The target is a Rad60/SUMO-like domain-containing protein from Aureobasidium pullulans: MTSYATDPEMLEPTITVMLMVEKPISGYERLEIKMRRNSSFGKLASLLRTKFDYAAKHVLQTGDLDEWKIIFDTDTPASLKLEDRAQLRFVRSDIEPLDASKIL

The starting binder is a nanobody of 120 residues: QVQLQESGGGLVQPGGSLRLSCAASGSIQKPPQEGWYRQDPGKGRELVALIDKNGKRRYAGSVKGRFTISRDNAKNTVYLEMSSLKPEDTAVYYCNAEILLEGDFFEDFWGQGTQVTVSS

A model of the two together, with the target as the first chain:
Amino acid sequence: MTSYATDPEMLEPTITVMLMVEKPISGYERLEIKMRRNSSFGKLASLLRTKFDYAAKHVLQTGDLDEWKIIFDTDTPASLKLEDRAQLRFVRSDIEPLDASKIL
Amino acid sequence: QVQLQESGGGLVQPGGSLRLSCAASGSIQKPPQEGWYRQDPGKGRELVALIDKNGKRRYAGSVKGRFTISRDNAKNTVYLEMSSLKPEDTAVYYCNAEILLEGDFFEDFWGQGTQVTVSS
Repeated sequence: MTSYATDPEMLEPTITVMLMVEKPISGYERLEIKMRRNSSFGKLASLLRTKFDYAAKHVLQTGDLDEWKIIFDTDTPASLKLEDRAQLRFVRSDIEPLDASKIL
Repeated sequence: QVQLQESGGGLVQPGGSLRLSCAASGSIQKPPQEGWYRQDPGKGRELVALIDKNGKRRYAGSVKGRFTISRDNAKNTVYLEMSSLKPEDTAVYYCNAEILLEGDFFEDFWGQGTQVTVSS
């Protein structure tokens, strides 16, 4: 944060997330995605399903090696209090990410 | 996928000049922003210069007046022309491109870096 943060035009409310997309057989596709802190993860998930045709049933999760929790469509980086360069994965799941209050 | 490759680094005397190039390859949509960053060992990555899709340029205060960023859209190449180089400009220089995915989602790509050393 030595030169970037002092430029007023560089204070946009964005975050970079470190995303792993699970491939069909094994392994991950790795992306660095910049998004606004108030953008919904439902929009990101839809974009990823368009970009990766095998990912129709993938869901976003945040966490690290030991603990991953589902990200729902209405979540945002701000609502989850994510820090810059937060770790995300987009992986196969039976759980629908529409709303945490609903049983699917 | 998009790959970025820097070139043009090297050893130069104080007061000298270098031109860095960042060639992009792979599937490319016009990036809304491209830039150069630099990093000393043990320190964070520092912004040097930015250029947006409309050609608007921005510079860190420490390099303003000495460095110029430019872009050749036909060659998918971004340049950093460095002049009046000082020992404190010594660093690994990285190019960066933000590629629009959709709406306000962007993907960041980085090169592997090129070393610039300013020493007598």

The site on the target consists of a strand running from Leu31 to Arg36, a loop carrying Ser39, and a helix presenting Lys43, Leu44, Leu47 and Lys51. It mixes hydrophobic surface with charged side chains, most of them positive. The nanobody reaches it with its CDR3 loop, part of which lies along the target strand and forms backbone hydrogen bonds with it. We number residues sequentially along each chain, without an antibody numbering scheme.

Every structure and binding outcome here comes from computation, and none has been measured. Each mutant is made from the best design so far, the current lead, and compared with it.

How would you evaluate D52N: better binder, worse binder, or equivalent? A worse binder, by prediction. The binder's Asp52 sits in CDR2 and has no steady contact with the target, yet with asparagine there the complex cannot be placed with confidence. The contacts do not explain this result. The starting design remains the current lead.

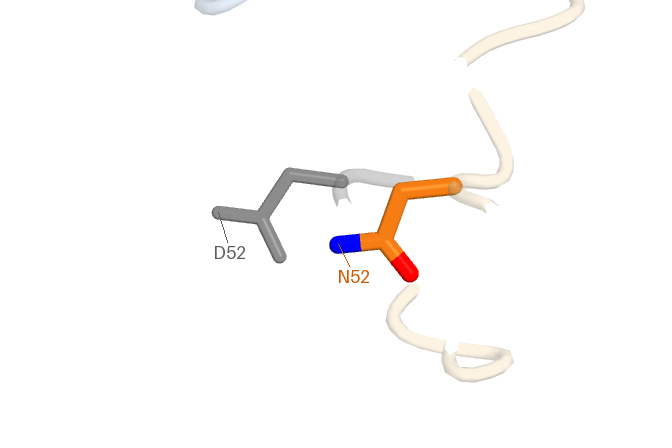
D52N in close-up, with no target residue near enough to draw; in these views the old side chain is gray, the new one orange and target residues blue. Only one of the repeated predictions is pictured each time, with dashes for its possible hydrogen bonds; only those that persist from model to model count as bonds in the text.

Does L101Q make this binder stickier to the target? No, it is predicted to be less sticky. The binder's Leu101, in CDR3, rests against Leu47 of the target helix, and the glutamine mutant has no reliable pose. A polar amide is probably a poor substitute in a contact between two hydrophobic side chains. We keep the leucine.

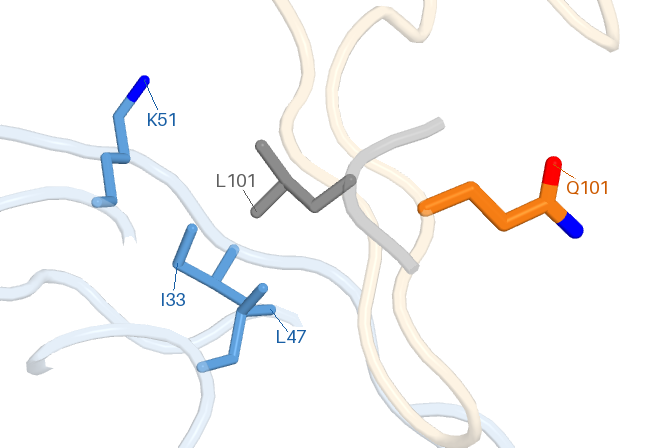
L101Q laid onto the earlier design's pose, with target residues Ile33, Leu47 and Lys51.

How does the mutant with F105V and F106Y fare against the target, compared with the current lead? It fares worse in the prediction. These CDR3 neighbours have different jobs: Phe105 nestles among the target's Met35, Ser39, Lys43, Leu44 and Leu47, while Phe106 makes a backbone hydrogen bond with the target's Lys34. The mutant finds no convincing position. Valine could plausibly leave much of the space at 105 empty, but we cannot separate its effect from the tyrosine's. Neither change is kept.

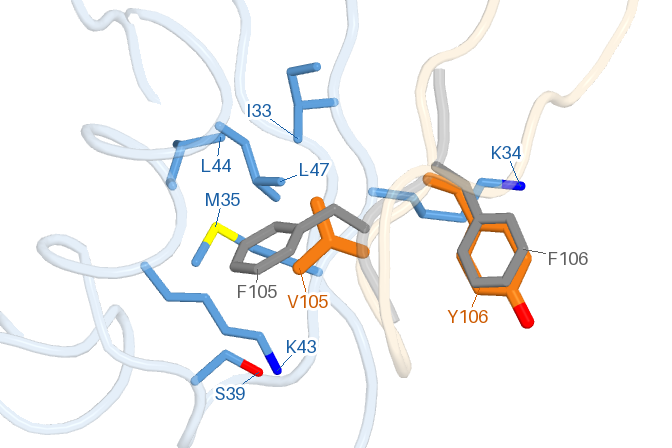
F105V and F106Y, with target residues including Lys34, Met35, Lys43, Leu44 and Leu47.

Take D104T with F106E: better binder, worse binder, or equivalent? Worse, as modelled. The binder's Asp104 lies against the target's Arg36, forms a salt bridge with it and hydrogen-bonds to Ser39. Threonine cannot supply that negative charge, and glutamate at 106 replaces an aromatic ring with an acid. The binding mode becomes uncertain, either change could be responsible, and both are dropped.

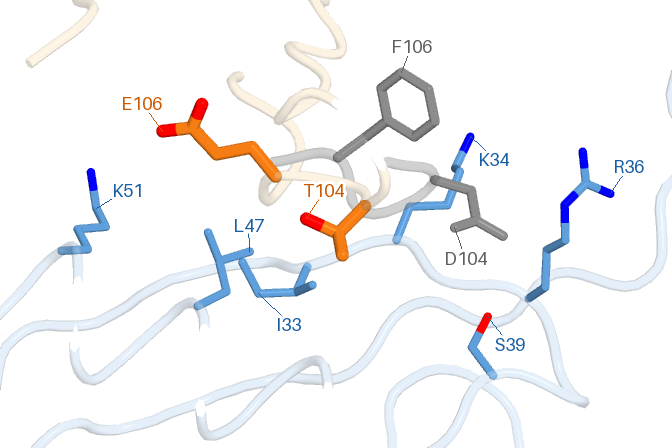
D104T and F106E laid onto the earlier design's pose, with target residues including Lys34, Arg36 and Ser39.

Is the binder stickier with F106G? No, the computation makes it less sticky. The binder's Phe106 bonds to the target's Lys34 through its backbone, which glycine could in principle do too, but no dependable pose emerges. Glycine is very flexible and disfavors a regular strand, so the side chain may help hold this stretch in shape. Phe106 stays.

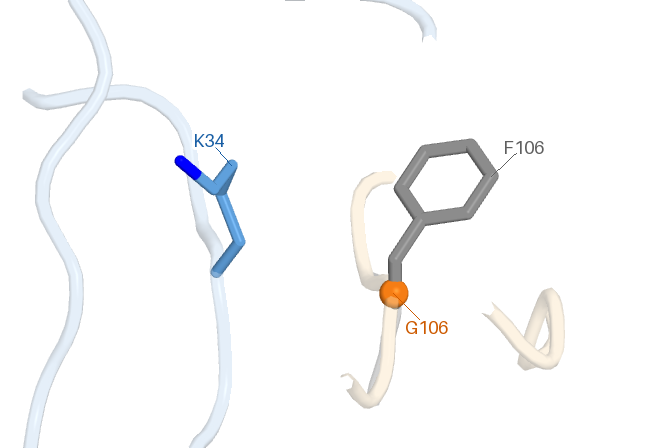
F106G, with the target's Lys34.

How does F105L compare with the current lead? It is expected to fare worse. Leucine is hydrophobic too, yet it yields no trustworthy complex where the binder's Phe105 had fitted between the target's Met35 and its helix. Because this is a lone change, we can infer that the pocket asks for more than hydrophobicity, probably the size and flat shape of the ring. The current lead is unchanged.

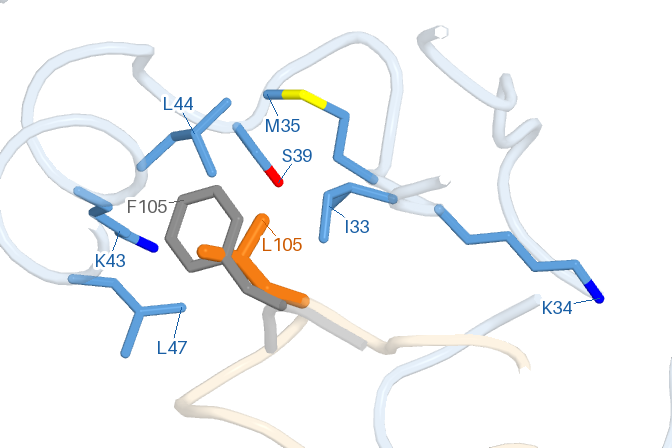
F105L, with target residues including Met35, Ser39, Lys43, Leu44 and Leu47.

What about D104G with F105I: better, worse, or equivalent? The prediction is a worse binder. Glycine removes the side chain that paired with the target's Arg36 and Ser39, and isoleucine puts a smaller, branched group in the pocket beside it. With both neighbours altered, the binder has no well-defined placement, and we cannot divide the blame. Both changes are set aside.

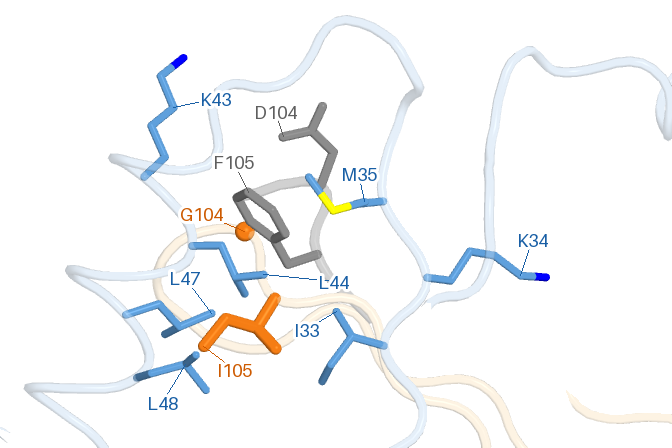
D104G and F105I laid onto the earlier design's pose, with target residues including Met35, Lys43, Leu44 and Leu47.

Do L101H and D104T together make the binder stickier? No, less sticky, according to the model. Histidine brings a more polar group to the position that touched the target's Leu47, and threonine again gives up the charge facing Arg36. How this mutant would sit is left unresolved. Every mutant lacking Asp104 has carried a second change, so the value of that salt bridge is plausible but unproven. We stay with the starting design.

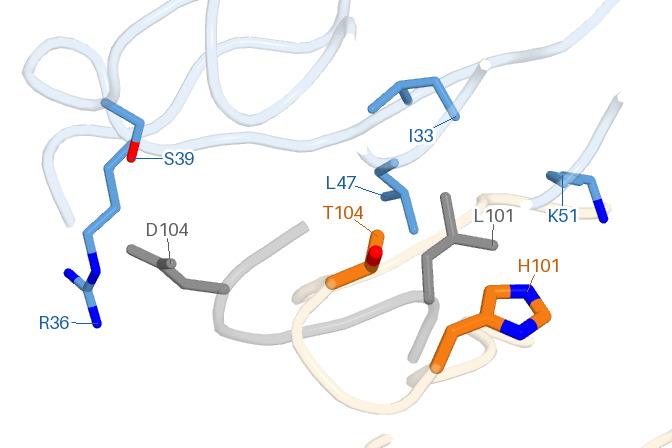
L101H and D104T laid onto the earlier design's pose, with target residues including Arg36, Ser39 and Leu47.

How does the mutant with K56A and D108N fare against the target? It is predicted to fare far better. Position 56, in the binder's CDR2, has no steady target contact as either lysine or alanine. The binder's Asp108, in CDR3, makes a backbone hydrogen bond with the target's Glu32, which holds two negative charges close together. Asn108 keeps the backbone bond, gains a further hydrogen bond to Glu32 and packs against it. The pose shifts, and the binder's Leu101 comes away from the target's Leu47.

Replacing a repelling acid with a similarly sized amide that can donate a hydrogen bond is the likeliest explanation, although the two changes are not tested apart. Both are carried forward in the new current lead.

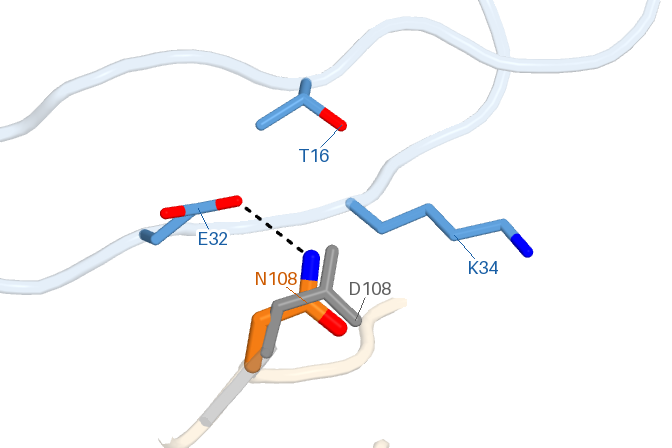
D108N, with target residues Thr16, Glu32 and Lys34.

How do you rate L101I with F106V: better binder, worse binder, or equivalent? Worse, by computation. In the current lead, the binder's Leu101 only grazes the target's Ile33, whereas Ile101 packs on Leu47. Val106 keeps the backbone bond to the target's Lys34 and also leans against that residue. The pose shifts, and the binder's Phe105 picks up contact with Ile33. These added contacts do not account for the decline, and they warn us that more touching need not mean a better fit. Neither change is adopted.

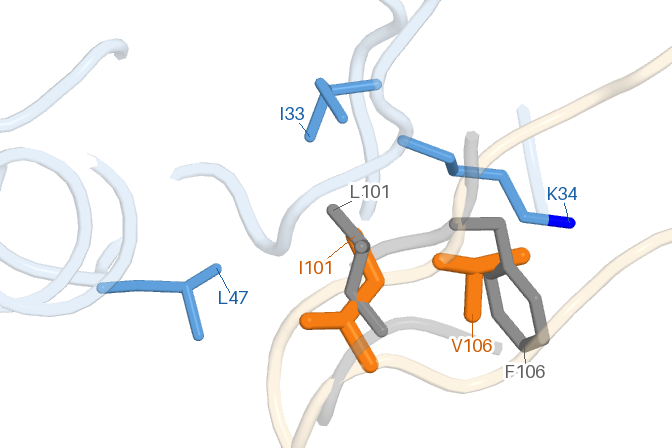
L101I and F106V, with target residues Ile33, Lys34 and Leu47.

Does L101V make the binder stickier? No, it is modelled as less sticky. Valine reaches the target's Leu47, where leucine had merely brushed Ile33, but the binder's Glu107 loses its packing on the target's Leu31. A shorter side chain that branches next to the backbone may nudge the loop and loosen its fit farther along. Leu101 is retained.

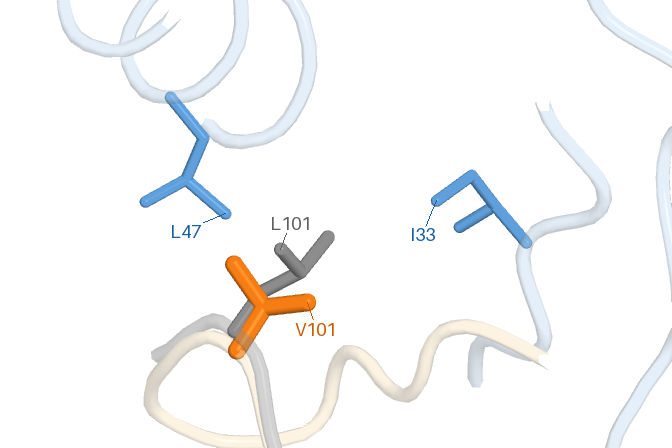
L101V, with target residues Ile33 and Leu47.

Briefly, how does F106W fare compared with the current lead? It fares better in the prediction. The binder's Trp106 preserves the backbone bond to the target's Lys34 and adds packing against it, while the binder's Asp104 loses its hydrogen bond to Ser39. A broad indole ring suits the long hydrocarbon stem of a lysine, which probably outweighs the lost bond. Valine also touched Lys34, in a double mutant that did worse, so the extent of the covering surface may matter. Trp106 joins Ala56 and Asn108 in the current lead.

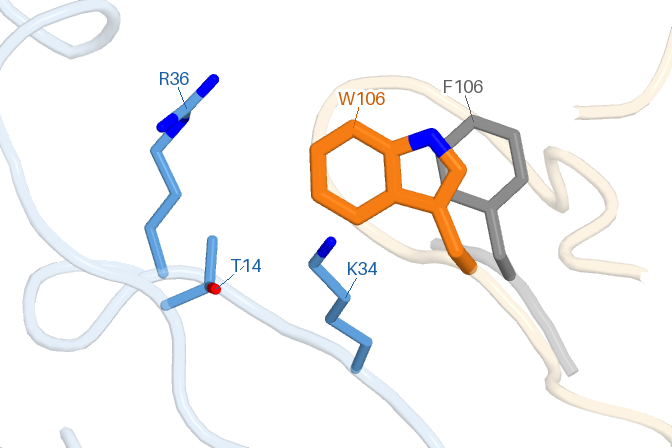
F106W, with target residues Thr14, Lys34 and Arg36.

Consider A56N: better binder, worse binder, or equivalent? About equivalent, as predicted. Neither alanine nor asparagine at this CDR2 position makes steady contact with the target. That fits the view that Asn108 drove the earlier gain, though both residues lack the original lysine's charge, so a benefit from removing it remains possible. Ala56 stays.

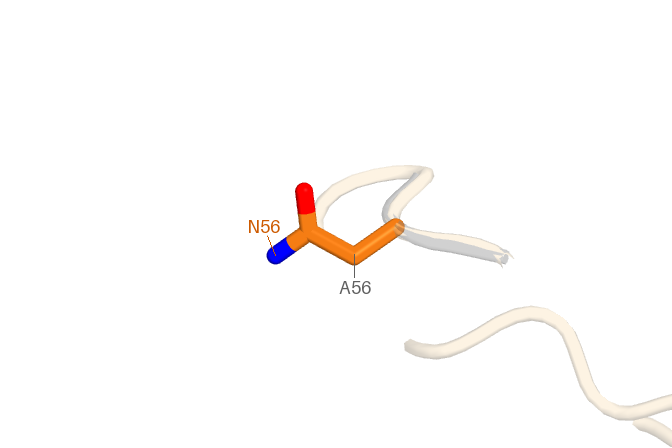
A56N, with the old binder laid onto the new pose and no target residue near enough to draw.

Will E107Q make the binder stickier to the target? No, we expect it to be less sticky. In the current lead, the binder's Glu107 lies across the target's Leu31 and Ile33 and forms a salt bridge with Lys51. Glutamine preserves the packing but loses the bridge, and renewed contact between the binder's Leu101 and the target's Leu47 apparently does not compensate. Compare position 108: turning an acid into an amide seems to help opposite a glutamate and to hurt opposite a lysine. We keep Glu107.

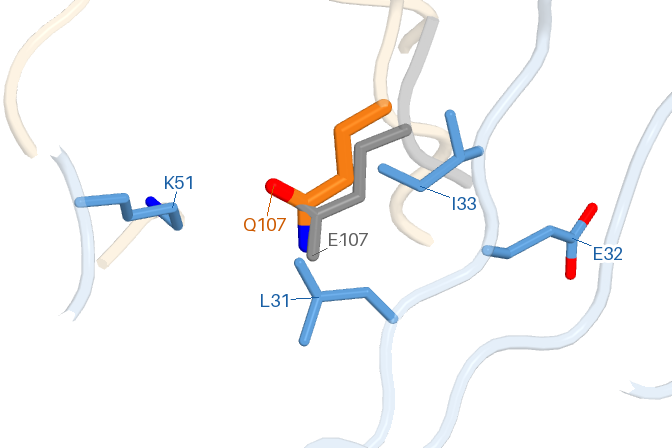
E107Q, with target residues Leu31, Glu32, Ile33 and Lys51.

How does the mutant with R58G and E98L fare against the target? It is computed to fare worse. Position 58, in the binder's CDR2, has no steady target contact before or after. Glu98, in CDR3, both packs on the target's Lys34 and pairs with its charge, and leucine keeps only the packing. A salt bridge appears between the binder's Glu102 and the target's Lys43. Losing the bridge to Lys34 is a reasonable explanation for the decline, though glycine at 58 could also unsettle the nanobody. Both changes are discarded.

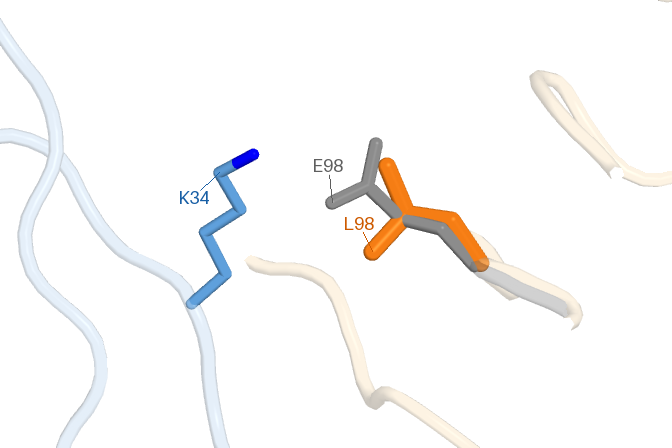
E98L, with the target's Lys34.

Is F105I on its own a better binder, a worse binder, or equivalent? A worse binder, in the model. The binder's Ile105 still meets Lys43, Leu44 and Leu47 on the target helix, but no longer reaches Met35 or Ser39. Next door, the binder's Asp104 trades its salt bridge with Arg36 for one with Lys43 and regains its hydrogen bond to Ser39. Isoleucine seems to fill only the helix side of the pocket, consistent with the poor showing of the other smaller residues here. Phe105 remains.

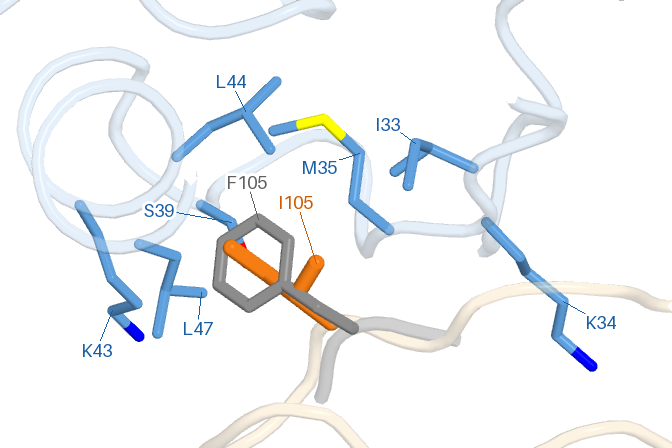
F105I, with target residues including Met35, Ser39, Lys43, Leu44 and Leu47.

Do R57T and F105I together make the binder stickier? No, the pair is predicted to be less sticky. Position 57, in the binder's CDR2, has no steady target contact as arginine or threonine. Ile105 again loses the target's Met35 and Ser39, and the binder's Asp104 again turns from Arg36 to Lys43 and Ser39. Since F105I alone does worse with the same rearrangement, it is probably enough to explain this result. The current lead stands.

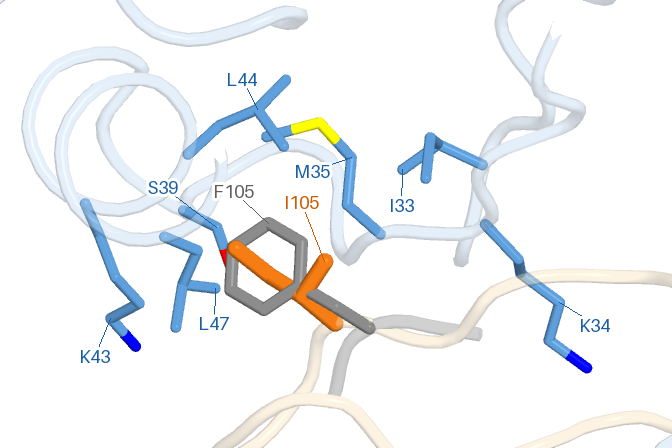
F105I in the mutant that also carries R57T, with target residues including Met35, Ser39, Lys43, Leu44 and Leu47.

The best design overall carries K56A, F106W and D108N. It is predicted to bind far better than the starting nanobody, with moderate confidence in the modelled interface.

Its sequence is: QVQLQESGGGLVQPGGSLRLSCAASGSIQKPPQEGWYRQDPGKGRELVALIDKNGARRYAGSVKGRFTISRDNAKNTVYLEMSSLKPEDTAVYYCNAEILLEGDFWENFWGQGTQVTVSS

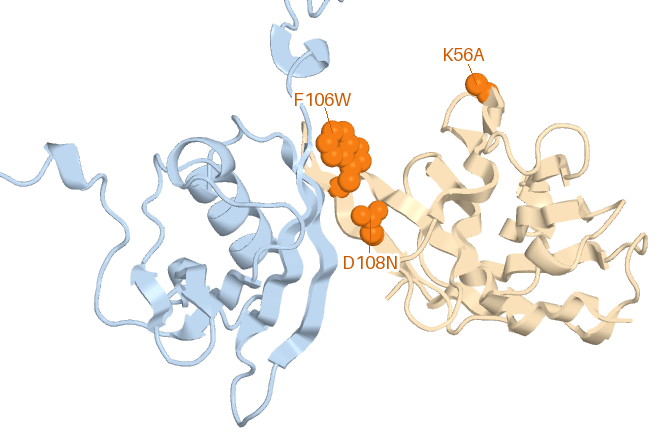
The whole final complex, with the target in pale blue, the binder in pale orange and the side chains that differ from the start as orange spheres.

So what does this target want from a binder? The predictions favor a CDR3 that pairs with the target strand through the backbone of positions 106 and 108, with phenylalanine at 105 filling the pocket between the target's Met35 and its helix. They favor tryptophan at 106 to cover the target's Lys34, and a neutral hydrogen-bond donor such as asparagine at 108 facing Glu32, which the binder's framework Trp110 also hydrogen-bonds. Acids appear to belong opposite the target's positive charges: Glu98 at Lys34, Asp104 at Arg36 and Glu107 at Lys51, with the clearest evidence for Glu107. The binder's Glu102 adds packing on the target's Leu47, and leucine remains the preferred residue at 101 despite its slight contact.

The predictions argue against smaller side chains at 105, glycine at 106, neutralizing the acids that form salt bridges, and probably any negative charge beside the target's Glu32. They also counsel care away from the interface, where position 56 accepts alanine or asparagine but replacing Asp52 with asparagine is unfavorable.